# Side-chain changes in a minibinder for TusC

The target is TusC, a sulfurtransferase complex subunit: MTEPTPSDLLVILRHGPHGTNWLREGLDAALVAAAFGRRVSLLFMGEGVTALLRGQQAGPLGQKGTSATLEMLEMYDIETLLVEEAALERFGLTEADLMLPVRRLSAEAISRQPGAHRLVLTF

The starting design is a 65-residue minibinder: SRVRWRRYTADELREAIAKAKANGGSAIVEDDGFSARILESFARFALSVLLKYPGARIFFNLKEN

Predicted complex (target, then binder):
């Protein structure tokens, strides 16, 4: 496994796109870090996995800005999107339900993710 | 080796920044037999996140010595 470097950042996203700004704030921080040349990975856990559902309609406080922000990830070369496998199972979701390609992680693999990164942010 | 996750406060980040600045752009941070090298630029980014987003939590990965 790759040793962590000073520029490696993991952003853990635990909240869905509705009811709070936490998901938006986490994605914004990730985009800013990538804009400054840092290598960024995103880990969607718990309700955070629902942020990736394809086809969701935005309401006034819903996912509208989040979908656009997720599309910007490719533009900023953020290609490492990790999801908690157990959360997908709890929500009855598969990779086909998600709008972006992801890597599904077991609980054991998740436990190793912080050690593979120098800095961890959680939202 | 084992790793330790240590949550950092804004004050601790300011200390790390000052130490890194004094040491050519990076500093070793330690906690009870665990340590990591932290770049000044990385610590400054982390501090900016804490100040901008009150709900954010910052952790550094420390490795056992």
């Amino acid at each position: 496994m790759t040793e962590p470097t000073p520029s490696d950042l993991l952003v853990i996203l635990r909240h869905g796109p509705h009811g709070t700004n936490w998901l938006r704030e986490g994605l914004d921080a990730a985009l800013v870090a990538a804009a400054f040349g840092r290598r960024v990975s995103l880990l969607f856990m718990g309700e955070g996995v629902t942020a990736l559902l394809r086809g969701q309609q935005a309401g006034p406080l819903g996912q509208k800005g989040t979908s656009a922000t997720l599309e910007m990830l490719e533009m900023y070369d953020i290609e490492t999107l990790l999801v908690e496998e157990a959360a997908l199972e709890r929500f009855g979701l598969t990779e086909a339900d998600l709008m972006l390609p992801v890597r599904r992680l077991s609980a054991e693999a998740i436990s190793r993710q912080p050690g593979a990164h120098r800095l961890v942010l959680t939202f | 080796s084992r790793v330790r996750w240590r949550r950092y406060t804004a004050d601790e980040l300011r200390e790390a920044i000052a130490k890194a600045k004094a040491n050519g752009g990076s500093a070793i941070v330690e906690d009870d037999g665990f340590s990591a090298r932290i770049l000044e630029s990385f610590a400054r980014f982390a501090l900016s996140v804490l100040l901008k987003y009150p709900g954010a939590r910052i952790f550094f990965n420390l490795k056992e010595n």

The site on TusC combines a largely hydrophobic strand, Leu119 to Phe123, with a helical surface bearing Trp22, Glu25, Asp28, Ala29 and Ala33. Target Pro114 and Gly115 precede the strand, and Arg38 and Arg118 add positive charge. The binder pairs its third strand with the target strand and lays its second helix against the site.

All structures and affinity changes here are computed, not measured. Each mutant is built from, and compared with, the best design so far.

## 1. Arg57Glu

Arg57Glu is expected to leave affinity about the same. This third-strand position keeps its backbone hydrogen bond to target Thr122, and glutamate adds a side-chain bond there. Meanwhile, binder Lys52 and Tyr53 lose their polar links to target Asp28. Arginine stays.

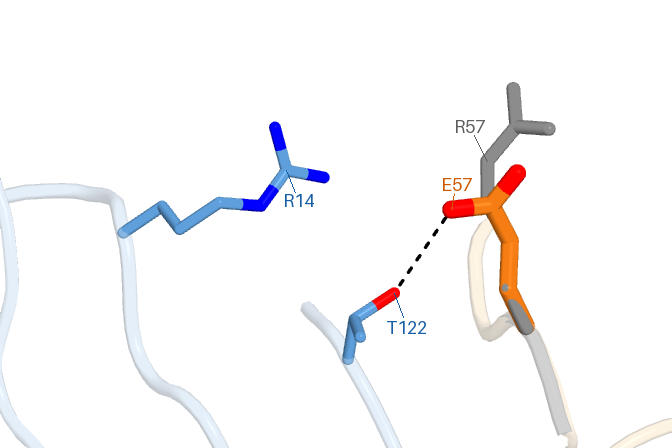
Arg57Glu is shown with the old side chain in gray, the new one in orange, and target Arg14 and Thr122 in blue. Throughout, dashed lines are the polar contacts of just the one model drawn; some don't hold up in repeat predictions, and the text doesn't count them.

## 2. Phe59Leu/Phe60Leu

The Phe59Leu/Phe60Leu mutant is expected to be a weaker binder. Originally, Phe59 pairs its backbone with target Val120 and rests against Thr122, while Phe60 meets target Leu119. The mutant cannot be placed reliably, and neither change can be blamed individually.

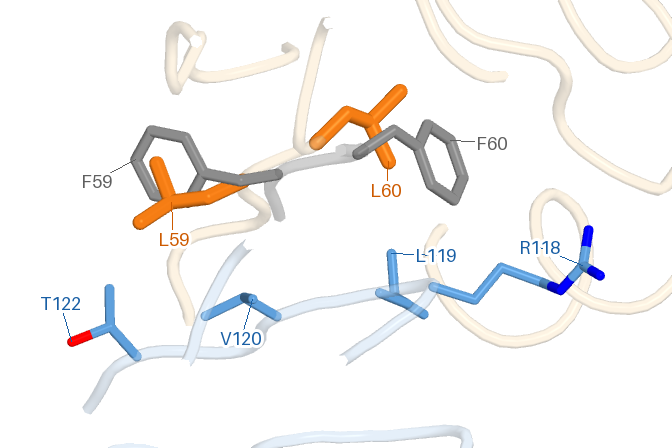
Phe59Leu/Phe60Leu appears beside target Arg118, Leu119, Val120 and Thr122.

## 3. Trp5Tyr

Expected affinity holds steady with Trp5Tyr. The loop tryptophan touches target Pro114 and Val120, whereas tyrosine reaches only Pro114. A smaller aromatic ring seems sufficient, but the change is not kept.

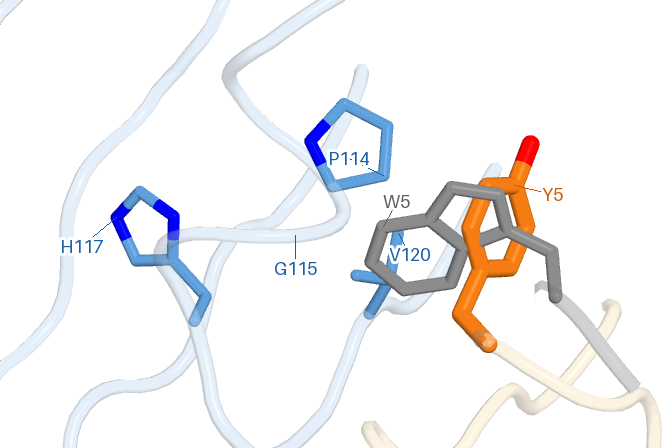
Trp5Tyr is shown near target Pro114 and Val120.

## 4. Tyr53Asn/Asn61Gln

Tyr53Asn/Asn61Gln is expected to reduce affinity. Binder Tyr53 lies against target Glu25 and Phe123 and hydrogen-bonds to Asp28, while binder Asn61 bonds to the target backbone at Gly115 and Arg118. Losing the ring may matter, but the two loop changes come together and yield no dependable structure.

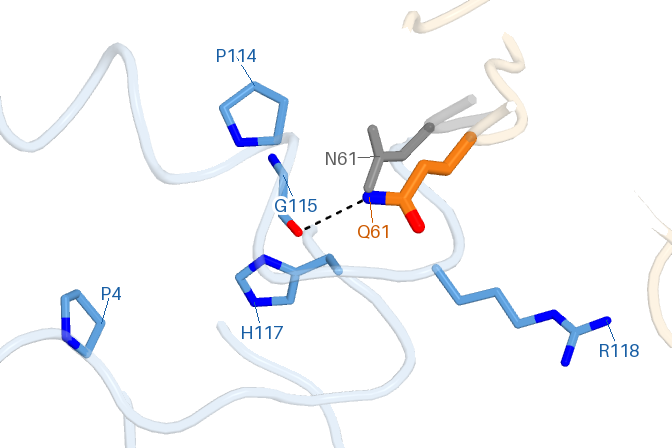
Asn61Gln is drawn with target Gly115, His117 and Arg118.

## 5. Lys52Tyr

A weaker binder is expected from Lys52Tyr. The helix lysine forms a salt bridge with target Asp28, which neutral tyrosine cannot do. Yet mutant 1 loses that bridge harmlessly, so the bulky ring may be the problem. The new contacts are too uncertain to tell.

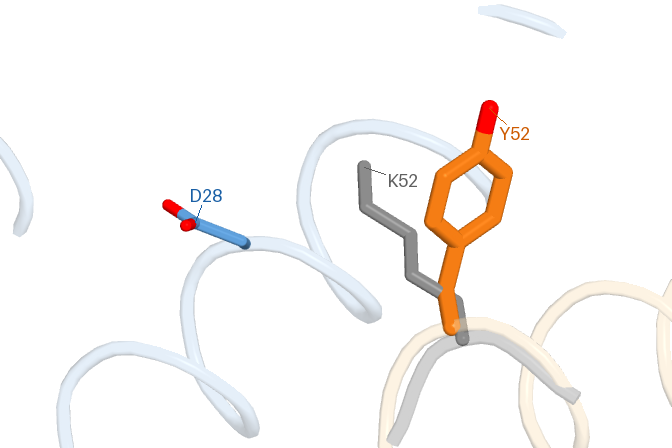
Lys52Tyr appears beside target Asp28.

## 6. Lys63His

Lys63His makes no appreciable difference to expected affinity. The loop lysine has no stable partner, and histidine only grazes target Gly115. The binder's polar links to target Asp28 again vanish without evident cost. Lysine is retained.

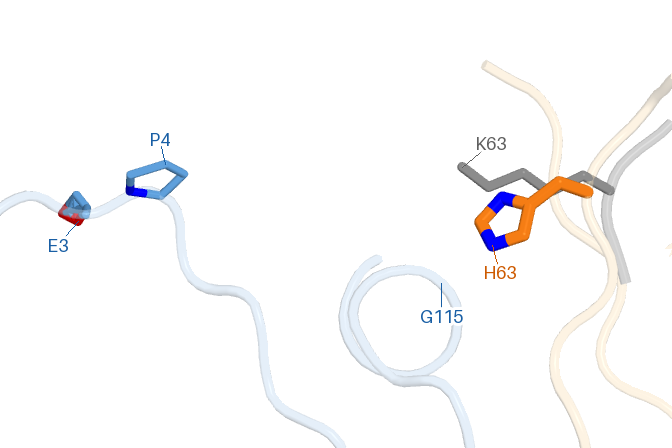
Lys63His is shown with target Glu3, Pro4 and Gly115.

## 7. Arg57Phe

Arg57Phe is expected to weaken binding. Arginine meets target Thr122 through a backbone hydrogen bond, which phenylalanine could in principle keep. With no trustworthy placement of the mutant, contacts do not explain the loss, though the tolerance for glutamate suggests a preference for polar side chains.

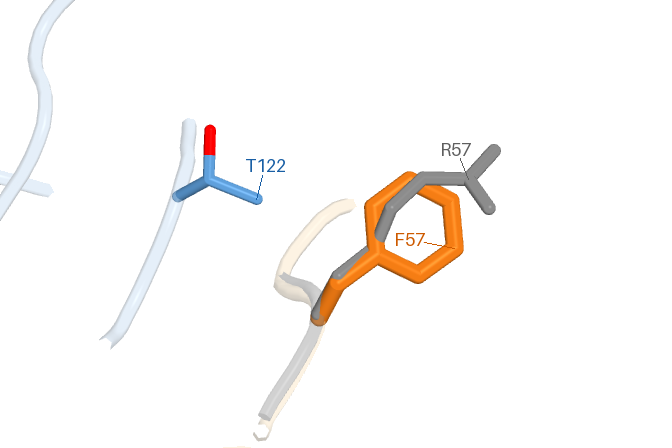
Arg57Phe is drawn next to target Thr122.

## 8. Phe45Gln

Affinity is expected to fall with Phe45Gln. From the binder's helix, the ring nestles among target Leu9, Ala33, Leu119 and Leu121. A polar amide probably suits this hydrophobic patch poorly, although the mutant's arrangement is unresolved.

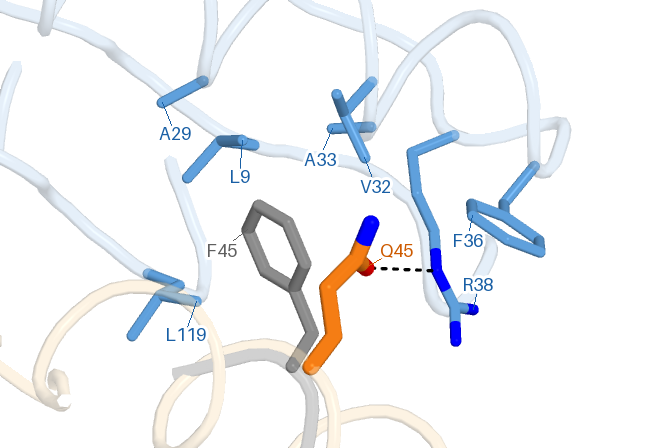
Phe45Gln appears among target Leu9, Ala33, Phe36 and Leu119.

## 9. Val49Phe/Asn61Glu

Val49Phe/Asn61Glu is expected to give a weaker binder. The compact helix valine touches target Leu121, and the asparagine bonds to the backbone of target Gly115 and Arg118. Added bulk or added charge could be responsible, but no reliable complex emerges to distinguish them.

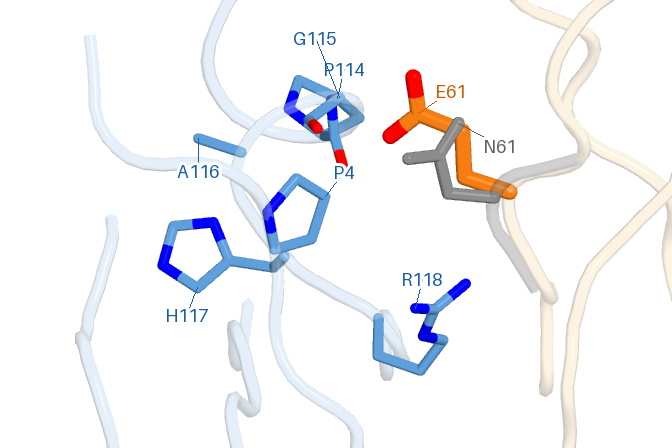
Asn61Glu, laid onto the earlier design's pose, is shown near target Gly115 and Arg118.

## 10. Ala56His

Ala56His is expected to lower affinity. The loop alanine sets its methyl group against target Phe123. An imidazole ring may be too large for that space, though its position cannot be established. The starting design remains the best so far.

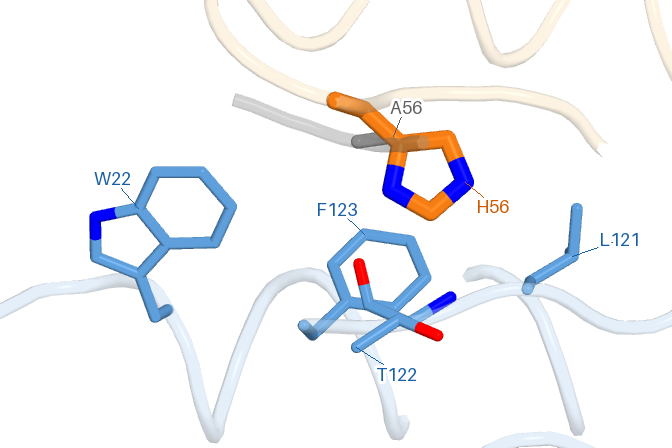
Ala56His is drawn with target Trp22 and Phe123.

## 11. Gly55Asn

Gly55Asn is expected to enhance affinity. Glycine only brushes target Thr122, whereas asparagine lies against target Trp22 and Glu25 and hydrogen-bonds to both, plausibly anchoring the binder's loop to the target helix. Binder Tyr53 also settles against target Asp28 and Ala29, while the polar links to Asp28 disappear. The change is carried forward.

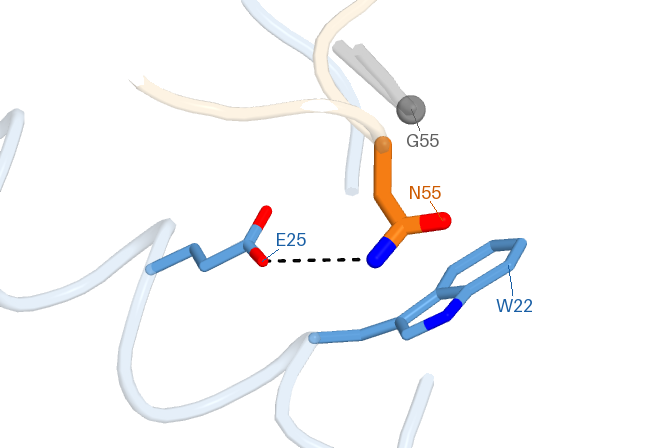
Gly55Asn appears beside target Trp22 and Glu25.

## 12. Phe59Leu

On its own, Phe59Leu is expected to bind about equally well. Leucine preserves the backbone bond to target Val120 and shifts its packing from Thr122 to Val120. This points toward Phe60Leu, or the combination, as the trouble in mutant 2, although the background now differs. Phenylalanine stays.

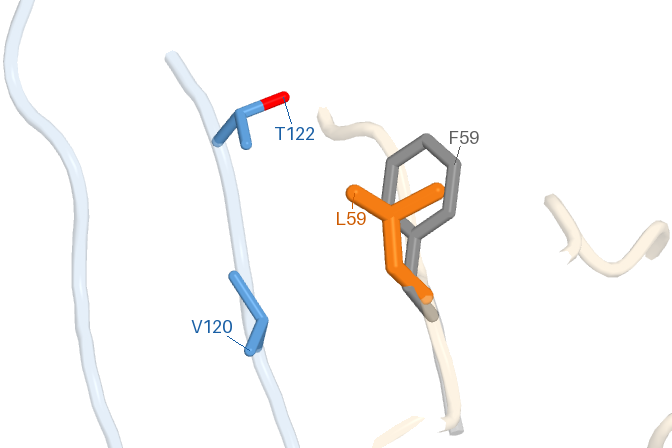
Phe59Leu is shown with target Val120 and Thr122.

## 13. Phe45Trp

The Phe45Trp mutant is expected to be a weaker binder. Tryptophan keeps the contacts with target Leu9, Ala33 and Leu119 and adds Leu121, while binder Ile58 gains target Leu119. These contacts do not explain the decline; the larger ring may crowd the interface.

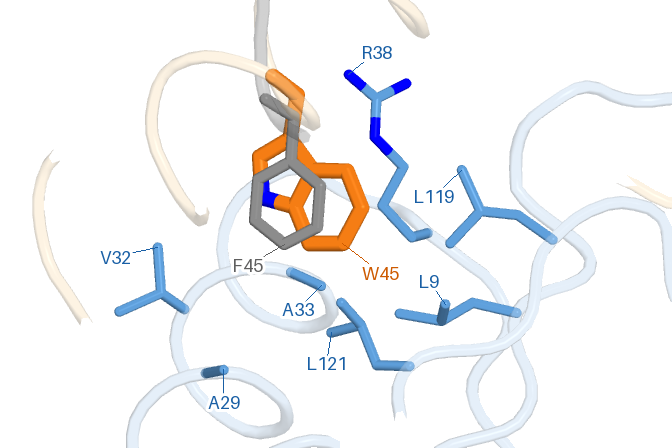
Phe45Trp is drawn among target Leu9, Ala33, Leu119 and Leu121.

## 14. Phe60Ile/Asn61Leu

Reduced affinity is expected for Phe60Ile/Asn61Leu. Isoleucine scarcely reaches target Leu119, where the ring rested. Leucine touches target Gly115 but loses the backbone bond to Arg118, and binder Phe45 and Tyr53 also shed contacts. The result fits a role for Phe60 without isolating it.

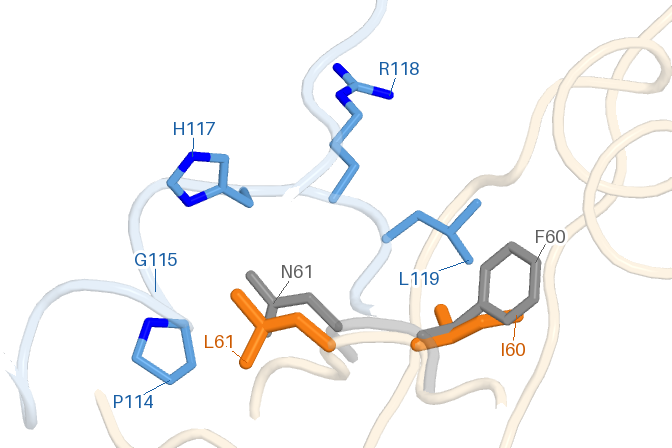
Phe60Ile/Asn61Leu appears near target Gly115, Arg118 and Leu119.

## 15. Leu39Ser/Phe45Ser

Leu39Ser/Phe45Ser is expected to reduce affinity. Leu39, in the binder's second strand, only skims target Arg118, while Phe45 engages target Leu9, Ala33 and Leu119. Neither serine makes a lasting contact. Given mutant 8, losing the ring is the likelier cause.

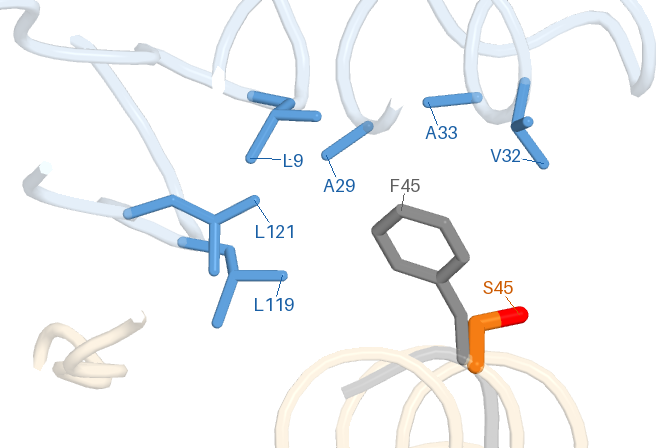
Phe45Ser is shown with target Leu9, Ala33 and Leu119.

## 16. Ile58Ala

Ile58Ala is expected to be a much stronger binder. The third-strand isoleucine presses on target Leu121, whereas alanine only lightly touches Leu119, Val120 and Leu121. Binder Phe42 gains target Leu119, and binder Phe45 loses target Leu9 and Leu119. Contacts alone do not account for so large a gain; perhaps removing a branched side chain lets the two surfaces settle together. This becomes the best design so far.

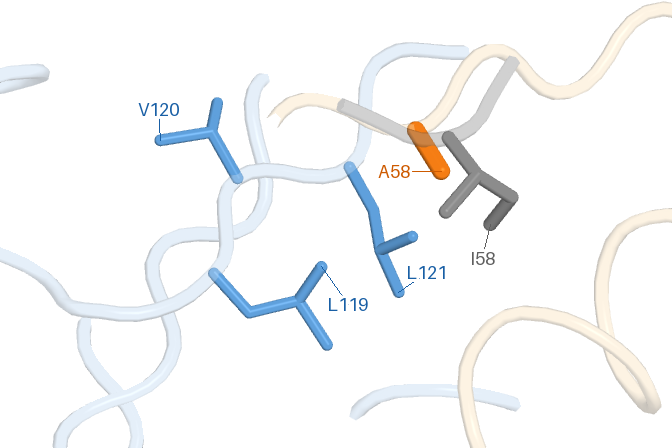
Ile58Ala is drawn beside target Leu119, Val120 and Leu121.

## 17. Lys63Glu

Expected affinity is essentially unchanged by Lys63Glu. Neither side chain holds a steady contact with the target, so charge here seems to matter little. The change is not kept.

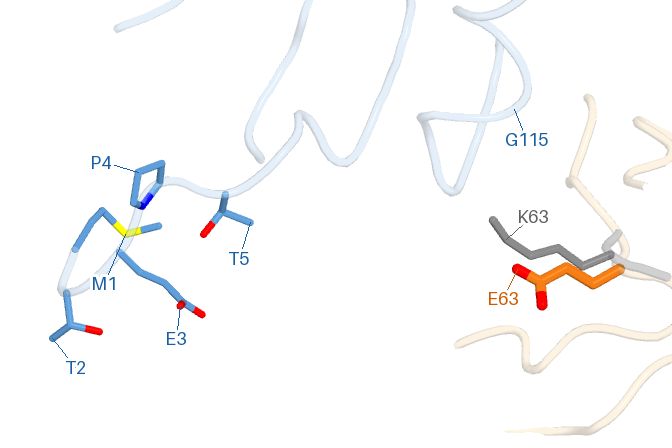
Lys63Glu appears with target Met1 through Thr5 and Gly115.

## 18. Phe42Asp/Asn61Pro

Phe42Asp/Asn61Pro is expected to enhance affinity. The helix phenylalanine lies against target Arg38, Arg118 and Leu119; aspartate instead forms salt bridges with both arginines. Asn61, by now bonded to the backbone of target Pro114 and His117, gives way to a proline that sits against target Pro114 and Val120. Binder Val3 and Lys63 also gain contacts with target Gly115. Charge pairing and a stiffer loop may both help, but their shares are unknown. Both changes are kept.

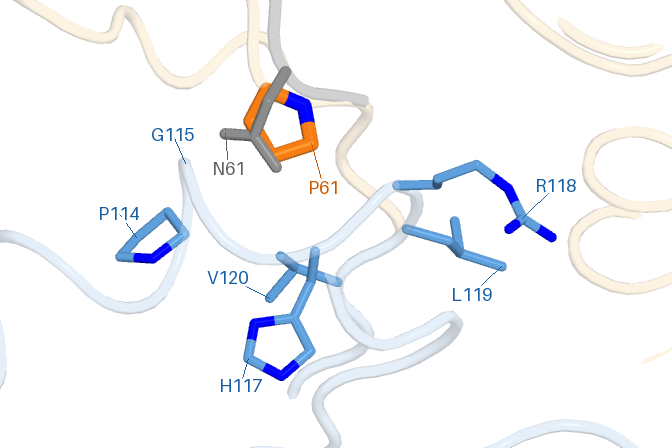
Asn61Pro is shown near target Pro114, Gly115 and Val120.

## The final design

The best design overall carries Phe42Asp/Gly55Asn/Ile58Ala/Asn61Pro and is expected to be a much stronger binder than the start.

Its sequence is: SRVRWRRYTADELREAIAKAKANGGSAIVEDDGFSARILESDARFALSVLLKYPNARAFFPLKEN

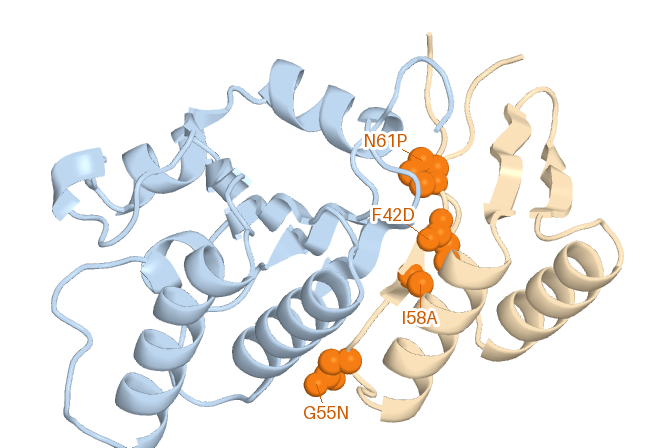
The final complex shows the target in pale blue, the binder in pale orange, and side chains that differ from the start as orange spheres.

## What TusC wants from a binder

The predictions favor backbone pairing of binder positions 57 and 59 with target Thr122 and Val120, with a small alanine between them at 58. Hydrophobic contacts surround this pairing: binder Phe45 on target Ala33, Val49 on target Leu121, Tyr53 and Ala56 on target Phe123, and Phe60 on target Leu119.

At the edges, they favor asparagine at binder position 55, beside target Trp22. They also favor, as a pair, aspartate at 42 facing the target's arginines and proline at 61 against target Pro114. Binder position 63 tolerates different charges, and a salt bridge to target Asp28 appears dispensable.

The predictions disfavor polar residues or tryptophan at binder position 45, and the rings tried at 52, 56 and 57. Replacing binder Val49, Tyr53 or Phe60 also looks risky, although each is tested only alongside another change.